# An antibody Fv against a Dehalobacter colicin D immunity protein domain

Target, a colicin D immunity protein domain-containing protein from unclassified Dehalobacter: MSRDEIIAIFVGLLKKYIFEGVDRYEIVDELIEKIDINEIYSSDDFVISDCFYAIKHLTEDKYETSINELKYFLECFEGLREYNLEEKNNVITQK

Starting Fv, numbered sequentially along each chain: VH: EVQLVESGGGLVQPGGSLRLSCAASGFTFSRAAIHWVRQAPGKGLEWVASIVPKTGSTYYADSVKGRFTISADTSKNTAYLQMNSLRAEDTAVYYCARFDFLSTTKALDYWGQGTLVTVSS VL: DIQMTQSPSSLSASVGDRVTITCRASQSINNRLAWYQQKPGKAPKLLIYSASNLQSGVPSRFSGSRSGTDFTLTISSLQPEDFATYYCQQSYRLPWTFGQGTKVEIK

Co-folded model of the target and the binder:
């Protein structure tokens, strides 16, 4: 699966969650269905792995991903912002 | 050939409203983002608002947030900028420009010729 | 917000001169910098994207370079049609910001 195909899946899931109110468990189920976790393990692309786990953590208890982090990824994948981990962490603290 | 054509500019009083249109052709509208950039007379360029038609995402400069609304009609390949509560400092030529996020360009590669908005009492 | 500081604000040069315009970002923007040319009464036109890549159809006398947060547009041999105002712009994050512009006059 190419990087662009993975990003297209992420954008679709982010849109469904952020704008369409789709349940977080359905989002995570679709993520795991469409993307093989072994491709994430073998990926050299940190942005891909970071986004994968950000979405997957929507169903985690103490470290549930914030809407601000998901909006940050969407802006990056729309080409309107370049990914930077330090700047993303600053966005996470702005609840 | 890629074309962007702005329309809807004119003279309006402070507190008034205008709706600008950006008619697009020559590219797949849903694969691009449309940006409004304005230029006050004798001044530089200022980014105003953006829309990503594929996702519905919208973005605004702080100077216009709450007053301007960007939208798109994909059936007409047209983006709109609804400008409310206009102020004298909104006087500018308004350009629409394309950002093709399928390319690695990461720049505004095609621009319309602009439409003049004059806000004066 | 990321400030883009452009210099000089204006210059006069003769046909055939080498012209250099600089732009400095207030923080790292990697290579997310574009250069635009704007002639009087016309829309801006993209010249350089990603700091150093020449847009299709742009003459090869235009070039861009980066050193850290300092960016340079160079016109190797100024032509009469290069009379225009030039803007740099960062696309690293919103709000996207432009330099103040450099007006180039041909003498």
């Amino acid at each position: 699966m190419s990087r662009d195909e993975i990003i297209a899946i992420f954008v679709g899931l982010l849109k469904k969650y952020i704008f369409e109110g789709v349940d977080r468990y359905e989002i995570v189920d679709e993520l795991i269905e469409k993307i093989d976790i072994n491709e994430i393990y073998s990926s050299d692309d940190f942005v891909i792995s970071d986004c994968f786990y950000a979405i997957k953590h929507l169903t985690e208890d103490k470290y549930e991903t914030s809407i601000n982090e998901l909006k940050y990824f969407l802006e990056c994948f729309e080409g309107l912002r370049e990914y930077n981990l330090e700047e993303k962490n600053n966005v996470i603290t702005q609840k | 050939e890629v074309q962007l054509v702005e329309s809807g500019g004119g003279l309006v009083q402070p507190g008034g409203s205008l709706r600008l249109s950006c008619a697009a052709s020559g590219f797949t509208f849903s694969r691009a983002a449309i940006h409004w950039v304005r230029q006050a007379p004798g001044k530089g360029l200022e980014w105003v608002a953006s829309i990503v038609p594929k996702t519905g995402s919208t973005y605004y400069a702080d100077s216009v947030k709450g007053r301007f609304t960007i939208s798109a009609d994909t059936s007409k390949n047209t983006a709109y900028l609804q400008m409310n509560s206009l102020r004298a400092e909104d006087t500018a030529v308004y350009y629409c420009a394309r950002f093709d996020f399928l390319s690695t360009t990461k720049a505004l590669d095609y621009w319309g010729q602009g439409t003049l908005v004059t806000v004066s009492s | 917000d990321i400030q883009m500081t452009q210099s000089p604000s204006s210059l006069s040069a003769s046909v055939g001169d080498r012209v250099t315009i600089t732009c400095r970002a207030s923080q790292s923007i990697n290579n997310r910098l574009a250069w635009y040319q704007q002639k009087p009464g016309k829309a801006p036109k993209l010249l350089i994207y990603s700091a150093s890549n020449l847009q299709s159809g742009v003459p090869s006398r235009f070039s861009g370079s980066r050193s850290g947060t300092d960016f340079t547009l160079t016109i190797s041999s100024l032509q009469p049609e290069d009379f225009a105002t030039y803007y740099c712009q960062q696309s690293y994050r919103l709000p996207w910001t432009f330099g103040q512009g450099t007006k180039v006059e041909i003498k």

All structures here are modeled, and every verdict on binding is a prediction drawn from those models rather than a measurement.

## CDR-H2, CDR-H3 and the light-chain loops

Trial 1 combines VH Ser57Asp, VH Tyr59Gly and VL Leu94Phe. Ser57 and Tyr59 both hydrogen-bond to target Glu78, Tyr59 also lies against target Glu75 and Leu80, and Leu94 touches Leu80. Predicted affinity is far lower, so the starting design remains the template. The variant cannot be placed reliably. Trading two hydrogen-bond donors for an acid and a glycine probably suits Glu78 poorly, though no replacement is isolated.

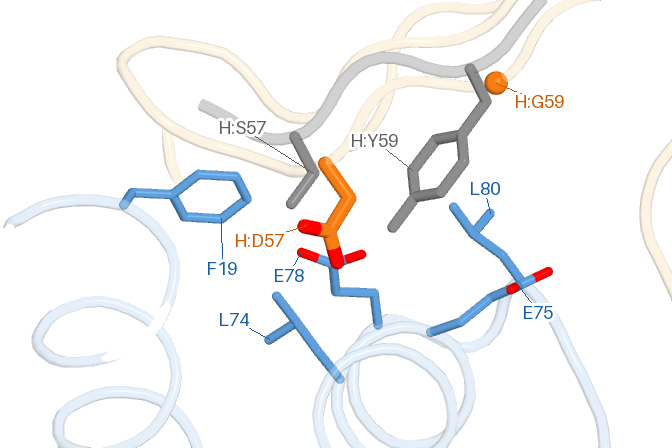
VH Ser57Asp and Tyr59Gly laid onto the earlier pose near target Glu75, Glu78 and Leu80, with old side chains gray, new ones orange and target residues blue. The close-ups each come from a single predicted structure, whose polar contacts are dashed; some don't hold up in repeat predictions, and the text doesn't count them.

Trial 2 makes VH Phe101Pro, VL Arg93Gly and VL Leu94Ile. Phe101 rests on target Glu78 and Leu94 on target Leu80, while Arg93 forms a salt bridge with target Glu87 but sits against the like-charged target Arg81. The result is a predicted gain, and all three enter the template. Pro101 still meets Glu78, Gly93 only grazes Leu80 and Arg81, and Ile94 touches target Glu75 while its backbone hydrogen-bonds to Leu80 and Arg81. Less repulsion and new backbone bonds may together outweigh the lost salt bridge.

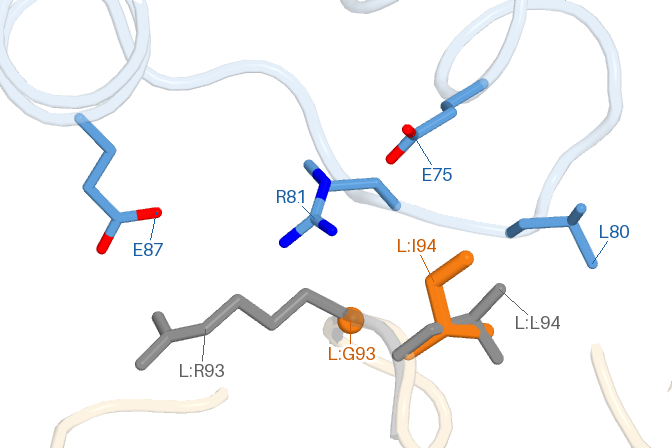
VL Leu94Ile and Arg93Gly with target Glu75, Leu80, Arg81 and Glu87.

Trial 3 pairs VH Thr55Val with VL Ile29Val. Thr55 hydrogen-bonds to target Glu78, and Ile29 just brushes target Glu82. This variant is expected to be a stronger binder and becomes the template. Val55 nestles against target Lys15, Phe19 and Leu74, while Val29 makes no lasting contact. A methyl in place of a hydroxyl plausibly suits that largely nonpolar patch, although Val29 may also contribute.

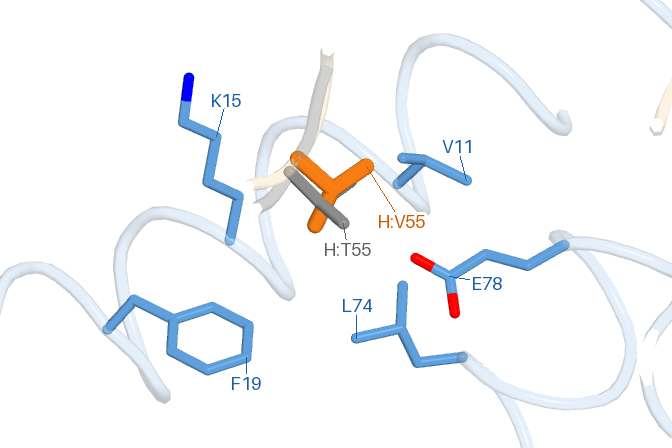
VH Thr55Val with target Lys15, Phe19, Leu74 and Glu78.

Trial 4 tests VH Tyr59Trp alone, at the tyrosine that covers target Glu75 and Leu80 and hydrogen-bonds to Glu78. The predicted loss is large, and the template stands. No dependable binding mode emerges. The bulkier indole probably cannot reproduce the phenol's combination of fit and hydroxyl placement.

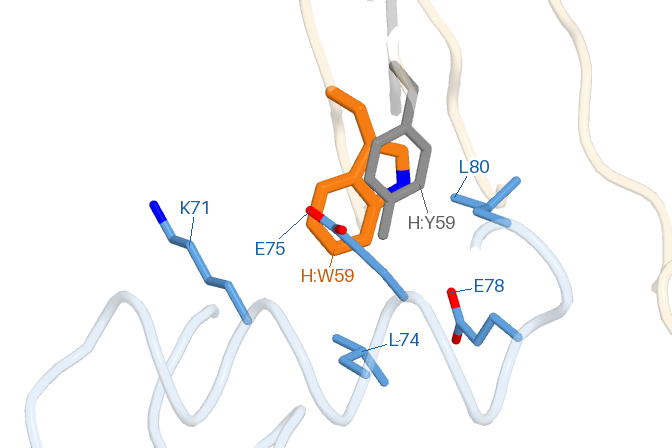
VH Tyr59Trp with target Glu75, Glu78 and Leu80.

Trial 5 joins the reversion VH Val55Thr to VL Ile94Gly. Val55 contacts target Lys15, Phe19 and Leu74; Ile94 contacts target Leu80 and makes backbone bonds to it and Arg81. The pair is far inferior by the score and is dropped. Its position on the target is uncertain. Both replacements remove nonpolar surface, and glycine may also loosen the bonded backbone of CDR-L3.

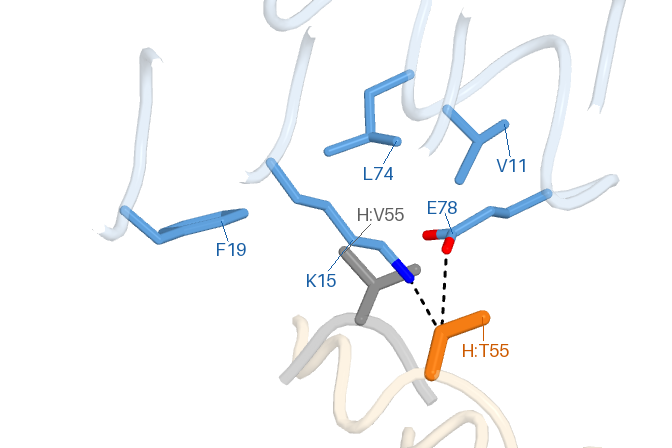
VH Val55Thr with target Lys15, Phe19, Leu74 and Glu78.

## CDR-H1 and the target's helical face

Trial 6 introduces VH Ala33Ser in CDR-H1, where alanine has no consistent contact with the target. Predicted affinity is higher, and Ser33 joins the template. The serine lightly touches target Leu80, while VH Pro101 eases away from target Glu78. These small shifts do not clearly explain the gain.

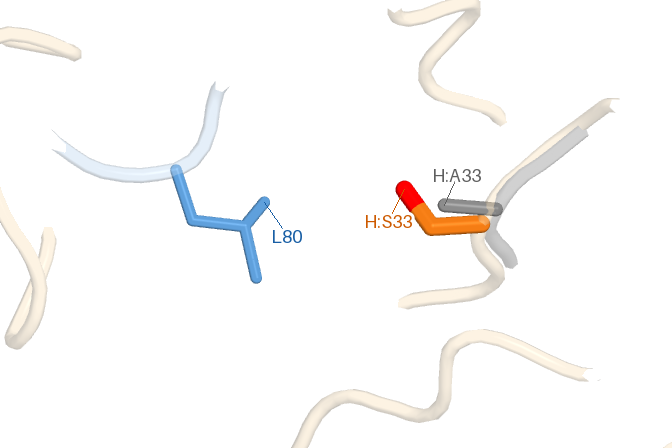
VH Ala33Ser with target Leu80.

Trial 7 makes VH Val55Trp, replacing the valine seated on target Lys15, Phe19 and Leu74. It is predicted to destabilize the complex greatly, so valine stays. Tryptophan reaches target Ala8, Val11, Lys15 and Glu78 and makes a backbone hydrogen bond to Lys15, but leaves Phe19 and Leu74. VH Lys54 also loses its backbone bond to Lys15, and VH Ser57 its contact with Phe19. The large ring seems to disturb the seating of CDR-H2.

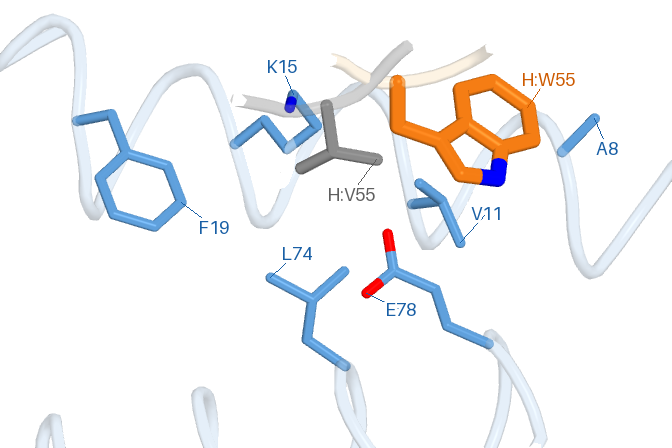
VH Val55Trp with target Ala8, Val11, Lys15, Phe19, Leu74 and Glu78.

## The target's acidic side chains and Leu80

Trial 8 combines VH Lys106Tyr with VL Tyr92Phe. Lys106 has no regular partner on the target. Tyr92 lies against target Glu82 and Glu87, pairs backbones with the former and hydrogen-bonds to the latter. Predicted affinity is much lower, and neither is kept. The model finds no trustworthy arrangement. Losing the hydroxyl near Glu87 is one possible cause, and an indirect effect of Tyr106 on CDR-H3 is another.

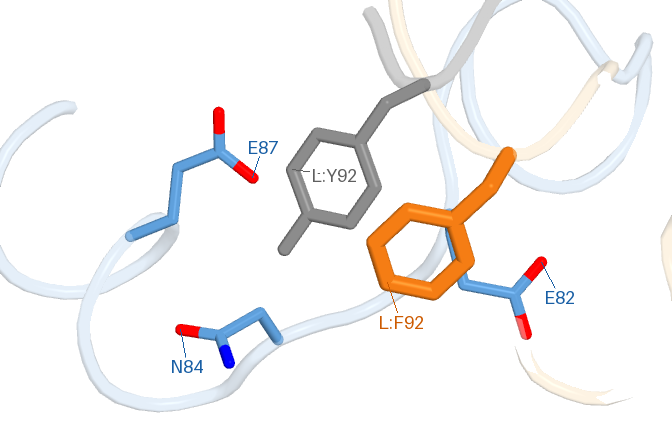
VL Tyr92Phe with target Glu82, Asn84 and Glu87.

Trial 9 makes VH Val52Asn, VH Tyr59Trp and VL Tyr92Gly. Val52 leans on target Glu78, Tyr59 spans target Glu75, Glu78 and Leu80, and Tyr92 holds target Glu82 and Glu87. A large predicted loss leaves the template unchanged. The complex is poorly defined. Trp59 already fared badly alone, so this says little about the other two.

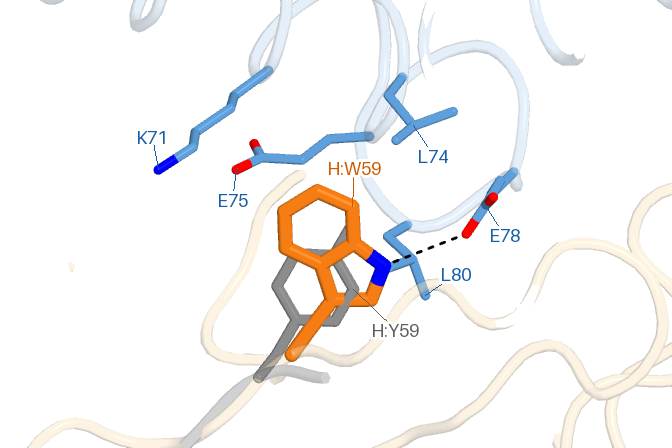
VH Tyr59Trp with target Glu75, Glu78 and Leu80.

Trial 10 tries VH Ser33Gly, where serine skims target Leu80. Glycine is inferior by the score, and serine is retained. Gly33 loses that light contact, while VH Pro101 returns to target Glu78. This resembles the pattern with alanine, suggesting that serine subtly influences how the neighboring loops sit.

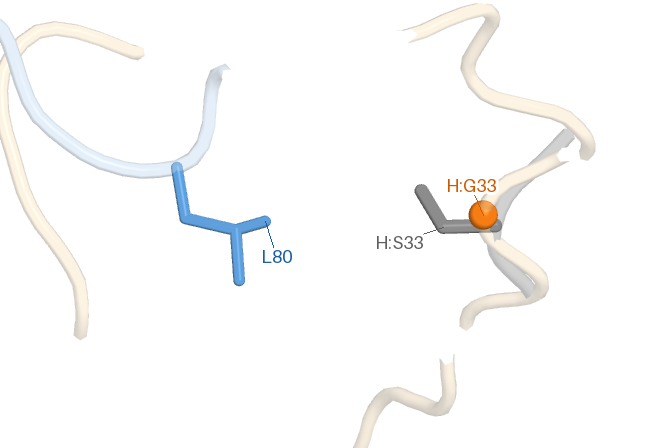
VH Ser33Gly with target Leu80.

Trial 11 brings together VH Lys54Ser, VH Tyr59Phe and VL Arg32Lys. The original residues hydrogen-bond to target Lys15 (through the Lys54 backbone), target Glu78 and the backbone of target Gly79, respectively. The variant is expected to be a far weaker binder and is set aside. Its contacts cannot be read with confidence. Phenylalanine lacks the hydroxyl for Glu78, and lysine may not reach Gly79 as arginine does, but the effects are inseparable.

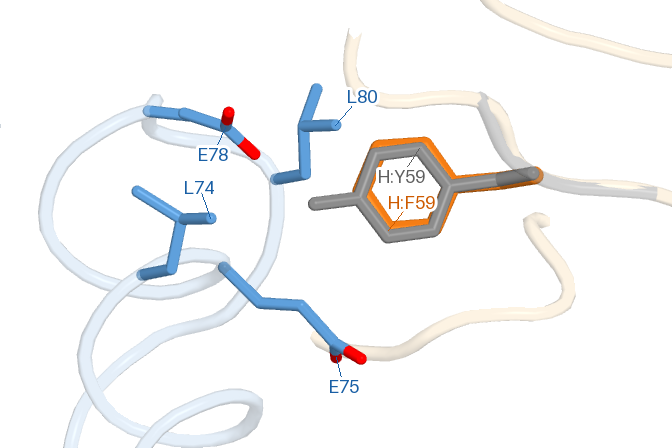
VH Tyr59Phe laid onto the earlier pose near target Glu75, Glu78 and Leu80.

Trial 12 isolates VH Ser57Gly. The serine touches target Phe19 and hydrogen-bonds to target Glu78. Predicted affinity is far lower, so Ser57 remains. Glycine holds neither contact, and a new contact between VH Val55 and Glu78 does not compensate. A small hydroxyl donor appears valuable beside this carboxylate.

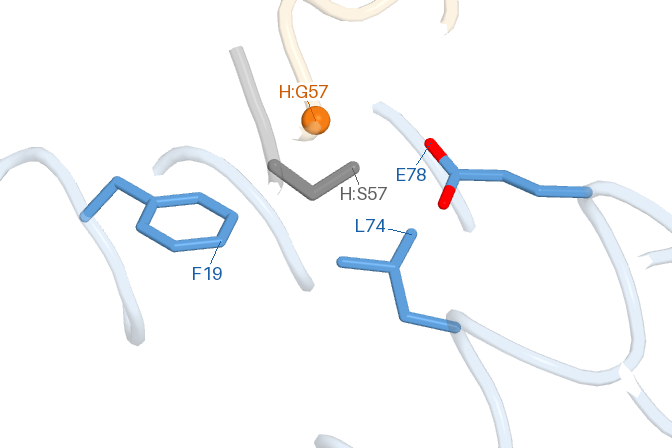
VH Ser57Gly with target Phe19, Leu74 and Glu78.

Trial 13 combines VH Val52Ile, VH Tyr59Asn and VL Tyr92Arg. Val52 and Tyr59 both meet target Glu78, Tyr59 also covers Glu75 and Leu80, and Tyr92 engages target Glu82 and Glu87. The set is predicted to destabilize the complex severely and is discarded. No reliable placement results. Arginine might seem suited to two glutamates, but any benefit could be masked by removing both aromatic rings.

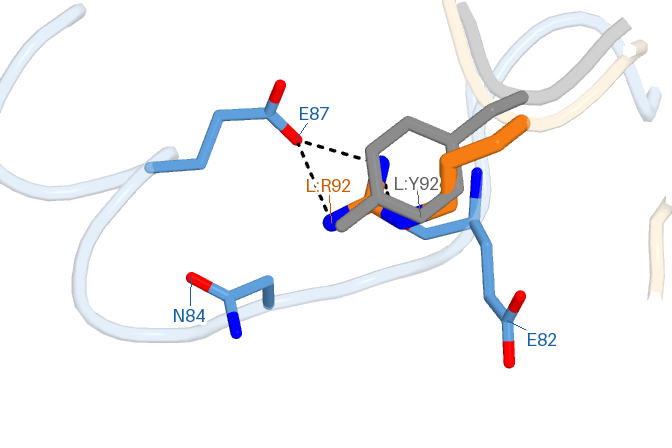
VL Tyr92Arg with target Glu82, Asn84 and Glu87.

## The heavy chain around target Glu78 to Leu80

Trial 14 makes VH Phe99Thr in CDR-H3, whose ring lies over target Gly79 and Leu80. The outcome is a large predicted loss, and phenylalanine stays. The binding mode becomes uncertain. Gly79 has no side chain and offers exposed backbone, which a broad ring can probably cover far better than a short threonine.

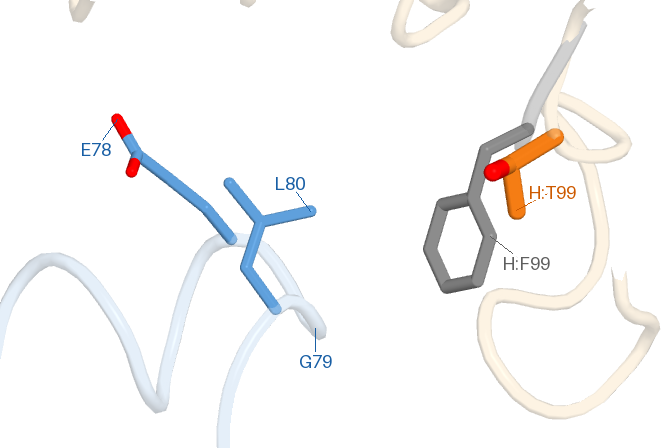
VH Phe99Thr laid onto the earlier pose near target Glu78, Gly79 and Leu80.

Trial 15 tests VH Pro101His, where proline now only grazes target Glu78. Histidine is far inferior by the score and is not adopted. It makes fuller contact with Glu78, as the original phenylalanine did, so contact alone does not explain the result. Proline may help by constraining the shape of CDR-H3.

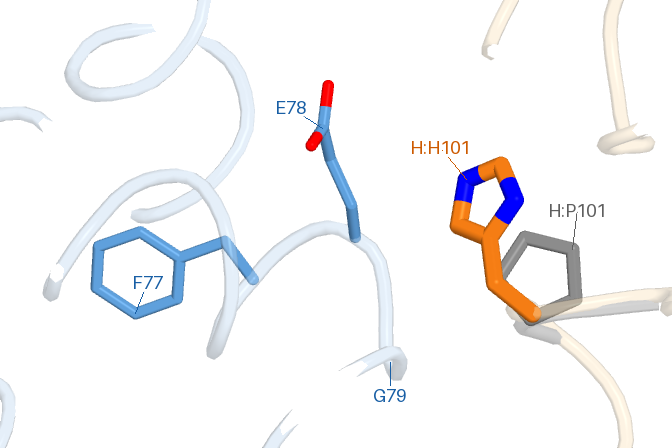
VH Pro101His with target Phe77, Glu78 and Gly79.

Trial 16 pairs VH Ser33Asn with VH Tyr59Arg. Ser33 brushes target Leu80, while Tyr59 contacts target Glu75, Glu78 and Leu80 and hydrogen-bonds to Glu78. Predicted affinity is much lower, and the template is kept. The model cannot settle on a complex. Positive charge near the glutamates may be no substitute for the phenol, though Asn33 could also be responsible.

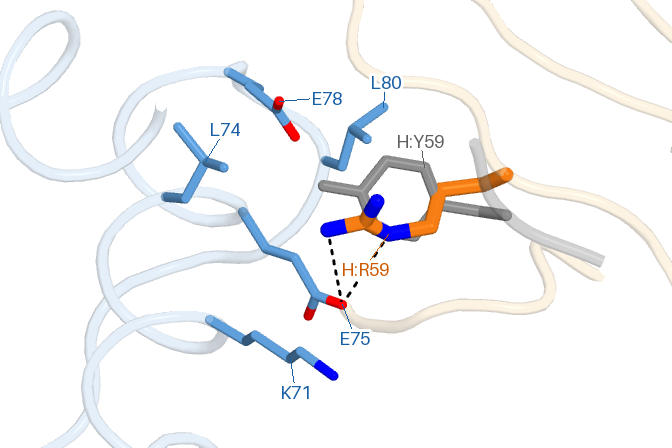
VH Tyr59Arg with target Glu75, Glu78 and Leu80.

## The interface as a whole

The best design is the template from trial 6, carrying VH Ala33Ser, Thr55Val and Phe101Pro with VL Ile29Val, Arg93Gly and Leu94Ile. Its predicted affinity is far higher than that of the start, and its interface is modeled with confidence.

Final Fv: VH: EVQLVESGGGLVQPGGSLRLSCAASGFTFSRASIHWVRQAPGKGLEWVASIVPKVGSTYYADSVKGRFTISADTSKNTAYLQMNSLRAEDTAVYYCARFDPLSTTKALDYWGQGTLVTVSS VL: DIQMTQSPSSLSASVGDRVTITCRASQSVNNRLAWYQQKPGKAPKLLIYSASNLQSGVPSRFSGSRSGTDFTLTISSLQPEDFATYYCQQSYGIPWTFGQGTKVEIK

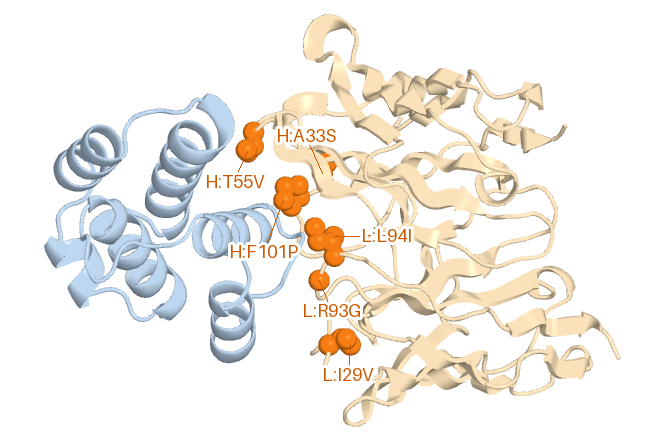
The whole final complex, with the target pale blue, the binder pale orange and side chains that differ from the start as orange spheres.

The predictions favor a binder centered on target Glu78 to Glu82. Glu78 takes hydrogen bonds from the hydroxyls of VH Ser57 and Tyr59, with VH Val52 alongside, and Gly79 and Leu80 take aromatic cover from VH Phe99. Single replacements support keeping Ser57, Tyr59 and Phe99. The patch at target Lys15, Phe19 and Leu74 appears to suit a compact nonpolar residue such as VH Val55. Serine is preferred at VH 33 and proline at VH 101, for less certain reasons.

The light chain grips the target loop's backbone through VL Arg32, Tyr92, Ile94 and Trp96, while VL Gln27, Asn30 and Tyr92 supply hydrogen bonds to target Glu82 or Glu87. No trial isolates any of these residues, so their individual worth is less clear.

The predictions argue against tryptophan at VH 55 or 59, histidine at VH 101, glycine at VH 33 or 57, and a small side chain at VH 99. More tentatively, they favor keeping positive charge away from target Arg81. Every variant that gives up VH Tyr59 or VL Tyr92 is predicted to bind far more weakly, so both are best preserved.